# Minibinder design against an EthD family reductase

The target is an EthD family reductase from Alkalihalobacterium, possibly a single domain of the protein.

Target sequence: MAKLLVVYDQPTNKEGFDAHYFGTHIPLAEKLPNVKSVQANRVLGVQNSDLNPYLVVQIEFDNMEELNQNMGSPQGKELTADGKNLMEFISKPPTIMIVD

Starting binder sequence: MSKKDRKIAKEALKAVDKLEKASKKKTANPLVGALRIYFHMLSIYRLLTKELKGYVSKKEIDKIFDKFFAEGDAKQFVKDLRKLLNKVLAQ

Predicted complex (target, then binder):
Amino acid sequence: MAKLLVVYDQPTNKEGFDAHYFGTHIPLAEKLPNVKSVQANRVLGVQNSDLNPYLVVQIEFDNMEELNQNMGSPQGKELTADGKNLMEFISKPPTIMIVD
Amino acid sequence: MSKKDRKIAKEALKAVDKLEKASKKKTANPLVGALRIYFHMLSIYRLLTKELKGYVSKKEIDKIFDKFFAEGDAKQFVKDLRKLLNKVLAQ
Repeated sequence: MAKLLVVYDQPTNKEGFDAHYFGTHIPLAEKLPNVKSVQANRVLGVQNSDLNPYLVVQIEFDNMEELNQNMGSPQGKELTADGKNLMEFISKPPTIMIVD
Repeated sequence: MSKKDRKIAKEALKAVDKLEKASKKKTANPLVGALRIYFHMLSIYRLLTKELKGYVSKKEIDKIFDKFFAEGDAKQFVKDLRKLLNKVLAQ
């Protein structure tokens, strides 16, 4: 099992971020050909950390080979290219982790 | 250009240097390398479109970024970004 874990910090424009993320970005992620699941969860609280997270997203694949194939697909390229459009609403890129 | 904006343009050039370094780094997992390039790419895009608005058109910026997404040529991408930012610093 392999996951992309994506953490967005508090947006500079919450309304614009939510509109684009859930209206455009999430639908692009759901087009990935062999993704096992996509979960997006708002952060309701943070303890013992200086982080200022807003949204945590988990994209699950069966394994690393599937993750690589999905990200290299036309749909994966469209998803990653859309990431630049989110930069209008956030002050820095999201933190992206690869986890098992 | 203001001292503040010149500092931001130099910050963008440093981010281009980091992107170039990331593109040359050998990694066991190619995805880790790609994510490092992606992080710097998004950072540079924000600096150009938001912080350096007025010094470069979005059309010029998108031409460079769309070419990179189509071709995947990090060397050419770095060249194009340096050319654009040096032009900004000459203002």

All structures and binding outcomes described here were predicted by computation, and none was measured.

## 1. Arg46Asp

Arg46Asp ranked about level with the starting design, which remained the reference. On the binder's second helix, Arg46 had packed against target Met87 and Ser91 and hydrogen-bonded to the backbone of Ile90 and Ser91. The shorter aspartate kept only the Met87 contact. Binder Lys50 moved its backbone hydrogen bonding from target Glu88 to Met87 and Ile90, while binder Asp66 formed a salt bridge with target Lys84. These adjustments may have offset the loss.

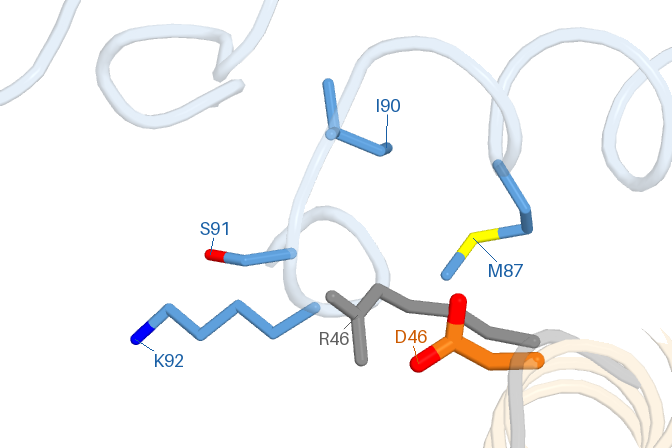
Arg46Asp is shown near target Met87, Ile90, Ser91 and Lys92, with the old side chain gray, the new one orange and target residues blue. Only one of the repeated predictions is pictured each time, with dashes for its possible hydrogen bonds; the text goes by what most predictions agree on, which may be fewer bonds.

## 2. Leu42Ile

With Leu42Ile, predicted binding was far weaker, and the change was dropped. Leu42, in the binder's second helix, had rested against target Lys84, Met87 and Pro93, but the variant could not be placed reliably on the target. Isoleucine is just as large and hydrophobic as leucine but branches closer to the backbone, so this site probably depends on side-chain shape.

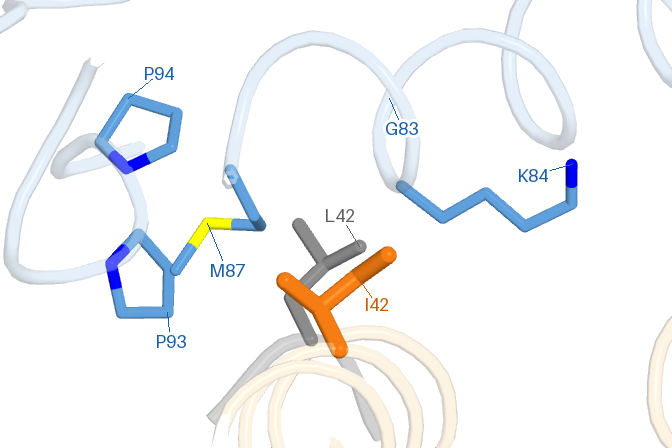
Leu42Ile is shown with target Gly83, Lys84, Met87, Pro93 and Pro94.

## 3. Phe39Val

Phe39Val came out ahead in the prediction and became the reference. At this position on the binder's second helix, both side chains packed against target Pro93. Binder Leu31 also gained a contact with target Met71. A compact hydrophobic group may have let the helix settle more comfortably beside the proline-containing loop than the ring did, although the contacts do not establish the cause.

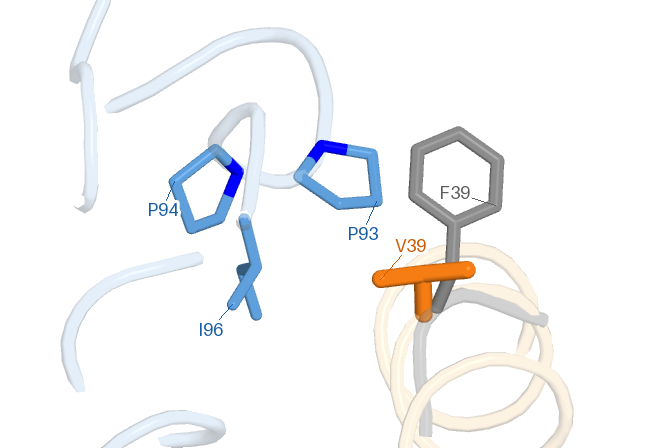
Phe39Val is shown beside target Pro93, Pro94 and Ile96.

## 4. Arg36Lys/Lys50Gln

The Arg36Lys/Lys50Gln variant ranked higher, and both second-helix changes were carried forward with Val39 as the new reference. Binder residue 36 had no persistent target contact in either form. Gln50 still lay against target Glu88 but lacked the lysine's hydrogen bond to its backbone.

Binder Tyr45 gained packing with target Met87, while Leu31 lost target Met71 and Arg46 lost its hydrogen bond to target Ile90. The added tyrosine packing may have helped, but this mixed picture does not clearly explain the gain, and neither change can be credited alone.

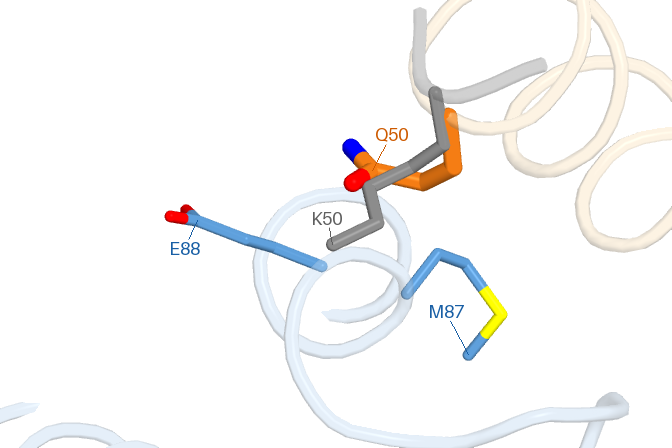
Lys50Gln is shown with target Met87 and Glu88.

## 5. Leu13Phe/Ser43Glu

Leu13Phe/Ser43Glu left the ranking essentially unchanged and was not kept. Residue 13, in the binder's first helix, did not engage the target as leucine or phenylalanine. On the second helix, Glu43 touched target Pro93 as the serine had. Binder Val39 additionally reached target Ile96, and Leu42 reached target Gly83, without an evident benefit.

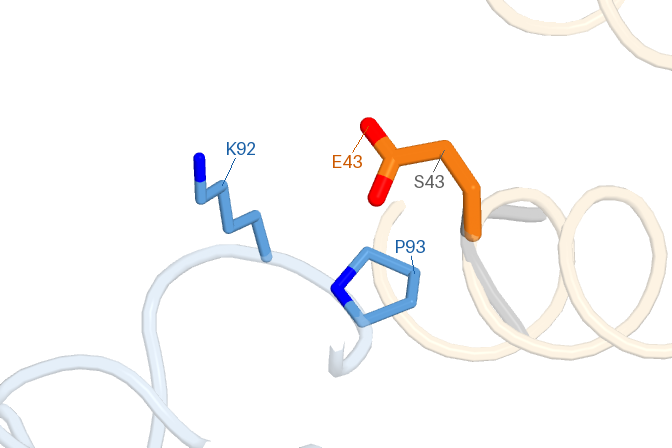
Ser43Glu is shown near target Lys92 and Pro93.

## 6. Ser43Glu/Gln91Asn

Ser43Glu/Gln91Asn came out about even with the reference, which stayed in place. Glu43 again preserved the contact with target Pro93, and binder Leu42 again met target Gly83. Residue 91, at the binder's C-terminus, made no lasting target contact before or after, so shortening its amide side chain probably mattered little.

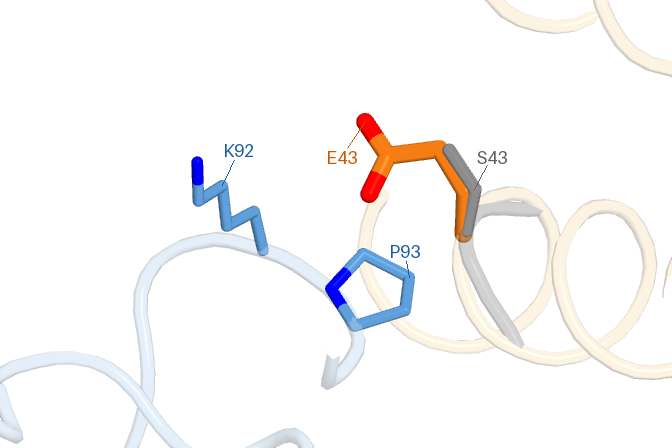
The Ser43Glu change is drawn alongside target Lys92 and Pro93.

## 7. Tyr38Gln

Tyr38Gln ranked far lower and was set aside. From the binder's second helix, Tyr38 had packed against Thr80 in a target helix and Ile96 in a target strand, while hydrogen-bonding to the Thr80 backbone. Glutamine retained only the Thr80 packing, and a new contact between binder Leu42 and target Gly83 did not compensate. Although glutamine can donate hydrogen bonds, it apparently could not replace the tyrosine's combination of reach and broad aromatic surface.

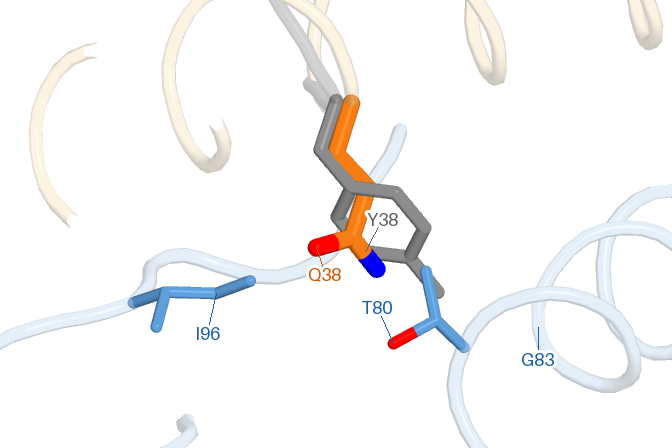
Tyr38Gln is shown with target Thr80, Gly83 and Ile96.

## 8. Gly33Ala

Predicted binding was much the same with Gly33Ala, so the reference was retained. Neither residue at this position in the binder's second helix made steady contact with the target. Alanine generally favors a helix more than glycine does, but any such stabilization did not show in the ranking.

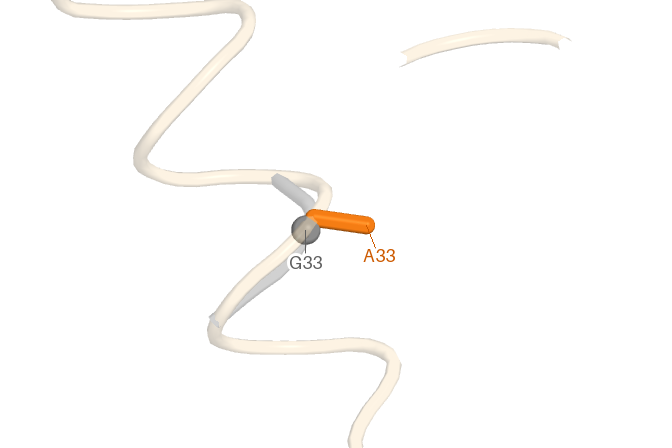
Gly33Ala is shown with no target residue close enough to draw.

## 9. Arg46Ile/Asp62Tyr

Arg46Ile/Asp62Tyr came out far behind in the prediction and was discarded. Binder Ile46 kept the packing on target Met87 and Ser91 and added Lys92 and Pro93, but lost the hydrogen bond to the Ser91 backbone. In the binder's third helix, Asp62 had grazed target Lys84, whereas Tyr62 made no stable contact. Binder Gln50 traded packing on target Glu88 for hydrogen bonds to the backbone of Met87 and Ile90, and binder Val39 reached target Ile96.

Losing the arginine's hydrogen bond is an incomplete explanation, since Arg46Asp had been tolerated in the starting design. A branched hydrophobic side chain may have suited the loop poorly, or removing the negative charge near target Lys84 may have been costly.

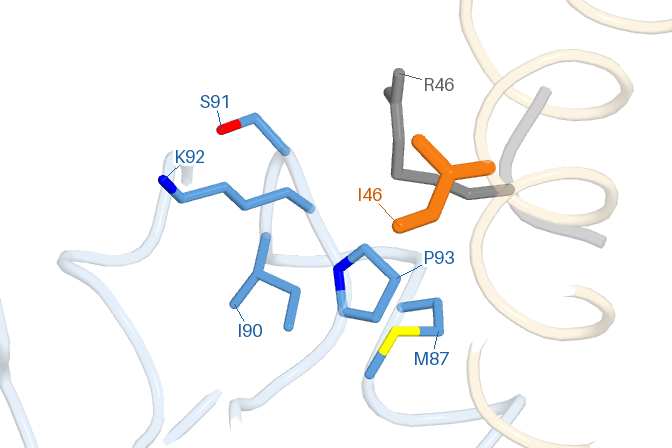
Arg46Ile is shown with target Met87, Ile90, Ser91, Lys92 and Pro93.

## 10. Tyr45Asp/Phe69Trp

For Tyr45Asp/Phe69Trp, predicted binding was much weaker, and neither change was kept. Tyr45, on the binder's second helix, had covered target Lys84 and Met87, but aspartate only brushed Lys84. On the third helix, Trp69 kept the phenylalanine's contact with target Ala81 and added Thr80, while binder Leu42 gained target Gly83. The lost tyrosine packing was a plausible cause, though the bulkier tryptophan could also have contributed.

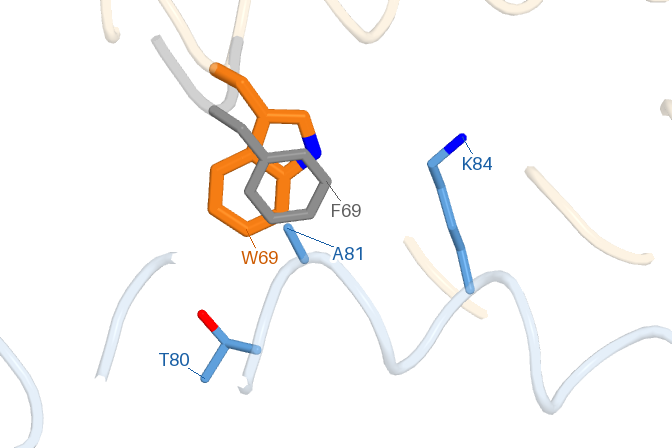
Phe69Trp is shown near target Thr80, Ala81 and Lys84.

## 11. Tyr45Trp/Arg46Ile

Tyr45Trp/Arg46Ile ranked worse and did not replace the reference. Binder Trp45 preserved the packing on target Lys84 and Met87 and added a hydrogen bond to the Lys84 backbone. Ile46 touched target Met87, Lys92 and Pro93 but gave up the arginine's packing and hydrogen bond with Ser91. Binder Ser43 lost target Pro93, and binder Gln50 left target Glu88 to hydrogen-bond with the Met87 backbone.

Both variants containing Ile46 had fallen behind, which cast suspicion on that residue without isolating its effect.

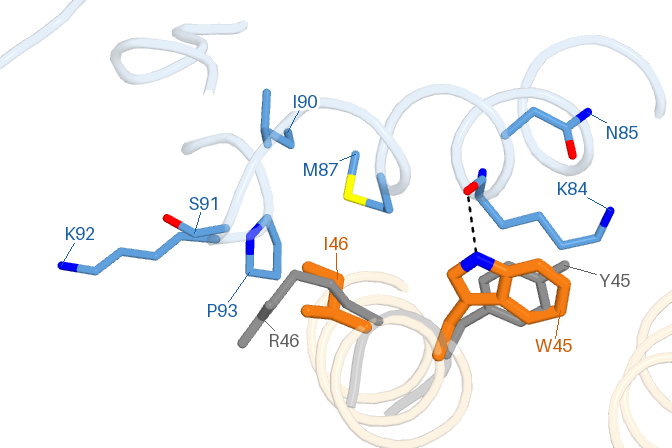
Tyr45Trp and Arg46Ile are shown with target Lys84, Asn85, Met87, Ile90, Ser91, Lys92 and Pro93.

## 12. Leu42Pro

Leu42Pro ranked far worse and was dropped. The leucine's packing against target Lys84, Met87 and Pro93 gave way to a prediction with no dependable binding arrangement. Proline lacks leucine's reach and cannot donate a backbone hydrogen bond, so it probably both removed that packing and distorted the binder's main contact helix.

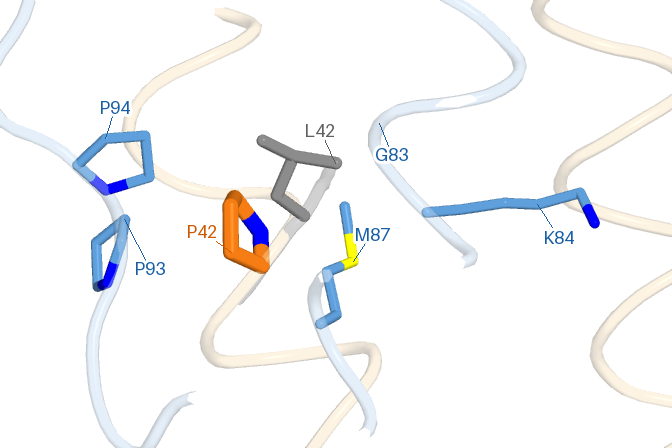
Leu42Pro is shown with target Gly83, Lys84, Met87, Pro93 and Pro94.

## 13. Ser43Glu

On its own, Ser43Glu made no appreciable difference to the ranking, and serine was retained. Binder residue 43 still touched target Pro93, and binder Leu42 again picked up target Gly83. The glutamate formed no salt bridge with nearby target Lys92. Together with the earlier pairs, this suggested that the position tolerated either a small polar or a longer acidic side chain.

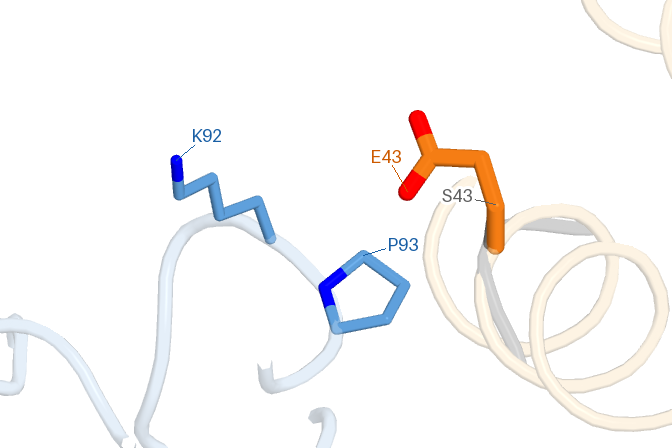
Ser43Glu is shown next to target Lys92 and Pro93.

## 14. Leu35Phe/Gln50His

Leu35Phe/Gln50His came out behind in the prediction and was not adopted. On the binder's second helix, Phe35 kept the leucine's contacts with target Ile96 and Ile98 and extended to Leu4 and Met71. Binder Leu31 also reached target Met71. His50, however, lost the glutamine's contact with target Glu88, and binder Tyr45 lost target Met87. Binder Arg46 shifted its backbone hydrogen bonding from target Ser91 to Met87 and Glu88.

Broader hydrophobic contact at one end of the helix thus coincided with rearrangement at the other, and either change could have been responsible for the decline.

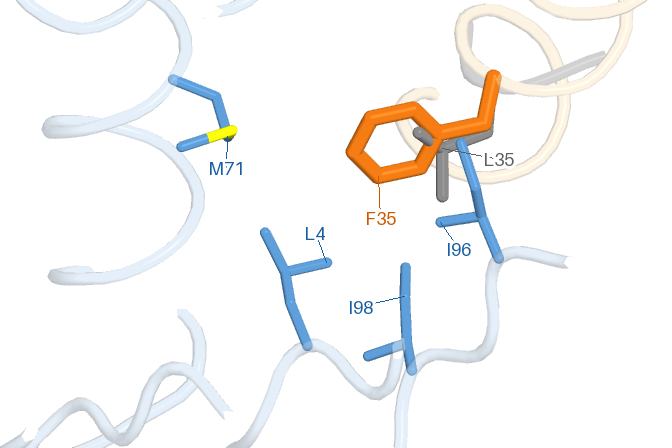
Leu35Phe is shown with target Leu4, Met71, Ile96 and Ile98.

## 15. Leu35Ile/Tyr45Gln

The Leu35Ile/Tyr45Gln variant ranked much lower, leaving the reference in place. Binder Ile35 touched target Ile96 and Ile98 just as leucine had. Gln45 stayed against target Lys84 but lost Met87. That pointed to the missing aromatic ring as the likelier cause, although a poorer fit of isoleucine could not be excluded.

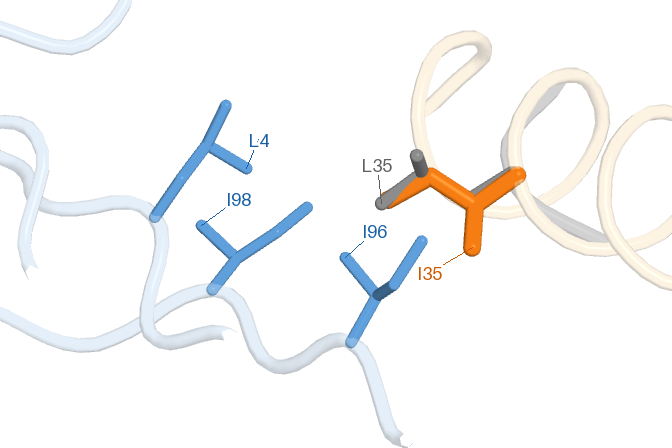
Leu35Ile is shown beside target Leu4, Ile96 and Ile98.

## 16. Lys10Glu

Lys10Glu ranked on a par with the reference and was not carried forward. This position in the binder's first helix made no sustained target contact with either side chain, which probably explains why reversing its charge had so little effect.

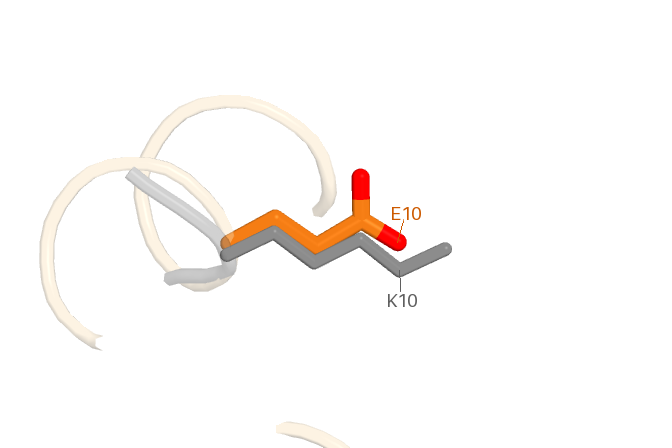
Lys10Glu is shown without any target residue in drawing range.

## 17. Tyr45Asn/Gln50Glu

With Tyr45Asn/Gln50Glu, predicted binding was substantially weaker, and the reference stood. Binder Asn45 touched target Lys84 but no longer Met87. Glu50 still packed against target Glu88, now bringing like charges together, and binder Leu42 gained target Gly83. Lost aromatic packing and charge repulsion were both plausible causes, and their effects could not be separated.

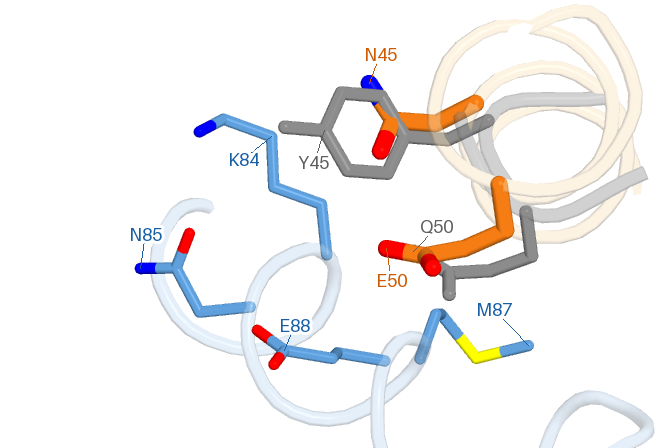
Tyr45Asn and Gln50Glu are shown with target Lys84, Asn85, Met87 and Glu88.

## The final design and what the target favors

The best design was variant 4, which carried Arg36Lys/Phe39Val/Lys50Gln. It ranked far higher than the starting design and had a confidently predicted interface.

Final binder sequence: MSKKDRKIAKEALKAVDKLEKASKKKTANPLVGALKIYVHMLSIYRLLTQELKGYVSKKEIDKIFDKFFAEGDAKQFVKDLRKLLNKVLAQ

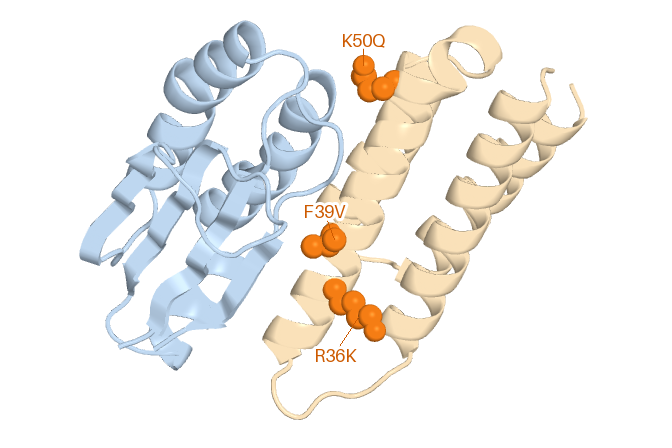
The final complex is shown with the target pale blue, the binder pale orange and the side chains that differ from the start as orange spheres.

The predictions favored an interface carried mainly by the binder's second helix. The clearest requirements were leucine at 42, against target Lys84, Met87 and Pro93, and tyrosine at 38, spanning target Thr80 and Ile96 with a hydrogen bond to the Thr80 backbone. Isoleucine or proline at 42 and glutamine at 38 each caused a large predicted loss alone. At 39, compact valine was preferred to phenylalanine beside target Pro93.

Binder position 45 appeared to need an aromatic side chain covering target Lys84 and Met87. Every variant with aspartate, asparagine or glutamine there ranked far lower, though each carried another change. Binder Leu31 and Leu35 supplied hydrophobic packing across target Leu67, Ile96 and Ile98, and Phe69 covered target Ala81. Position 31 was never varied, and replacements at 35 and 69 appeared only in pairs that ranked lower.

Near target residues 87 to 91, the best-ranked design had polar Arg46 and neutral Gln50. Aspartate at 46 was tolerated in the starting design, whereas the paired results argued tentatively against isoleucine at 46 and against histidine or glutamate at 50, next to target Glu88. Changes at binder positions 10, 13, 33, 43 and 91 made little difference. Overall, the predictions favored preserving the shapes of Tyr38, Leu42 and Tyr45 over simply adding contacts with larger side chains.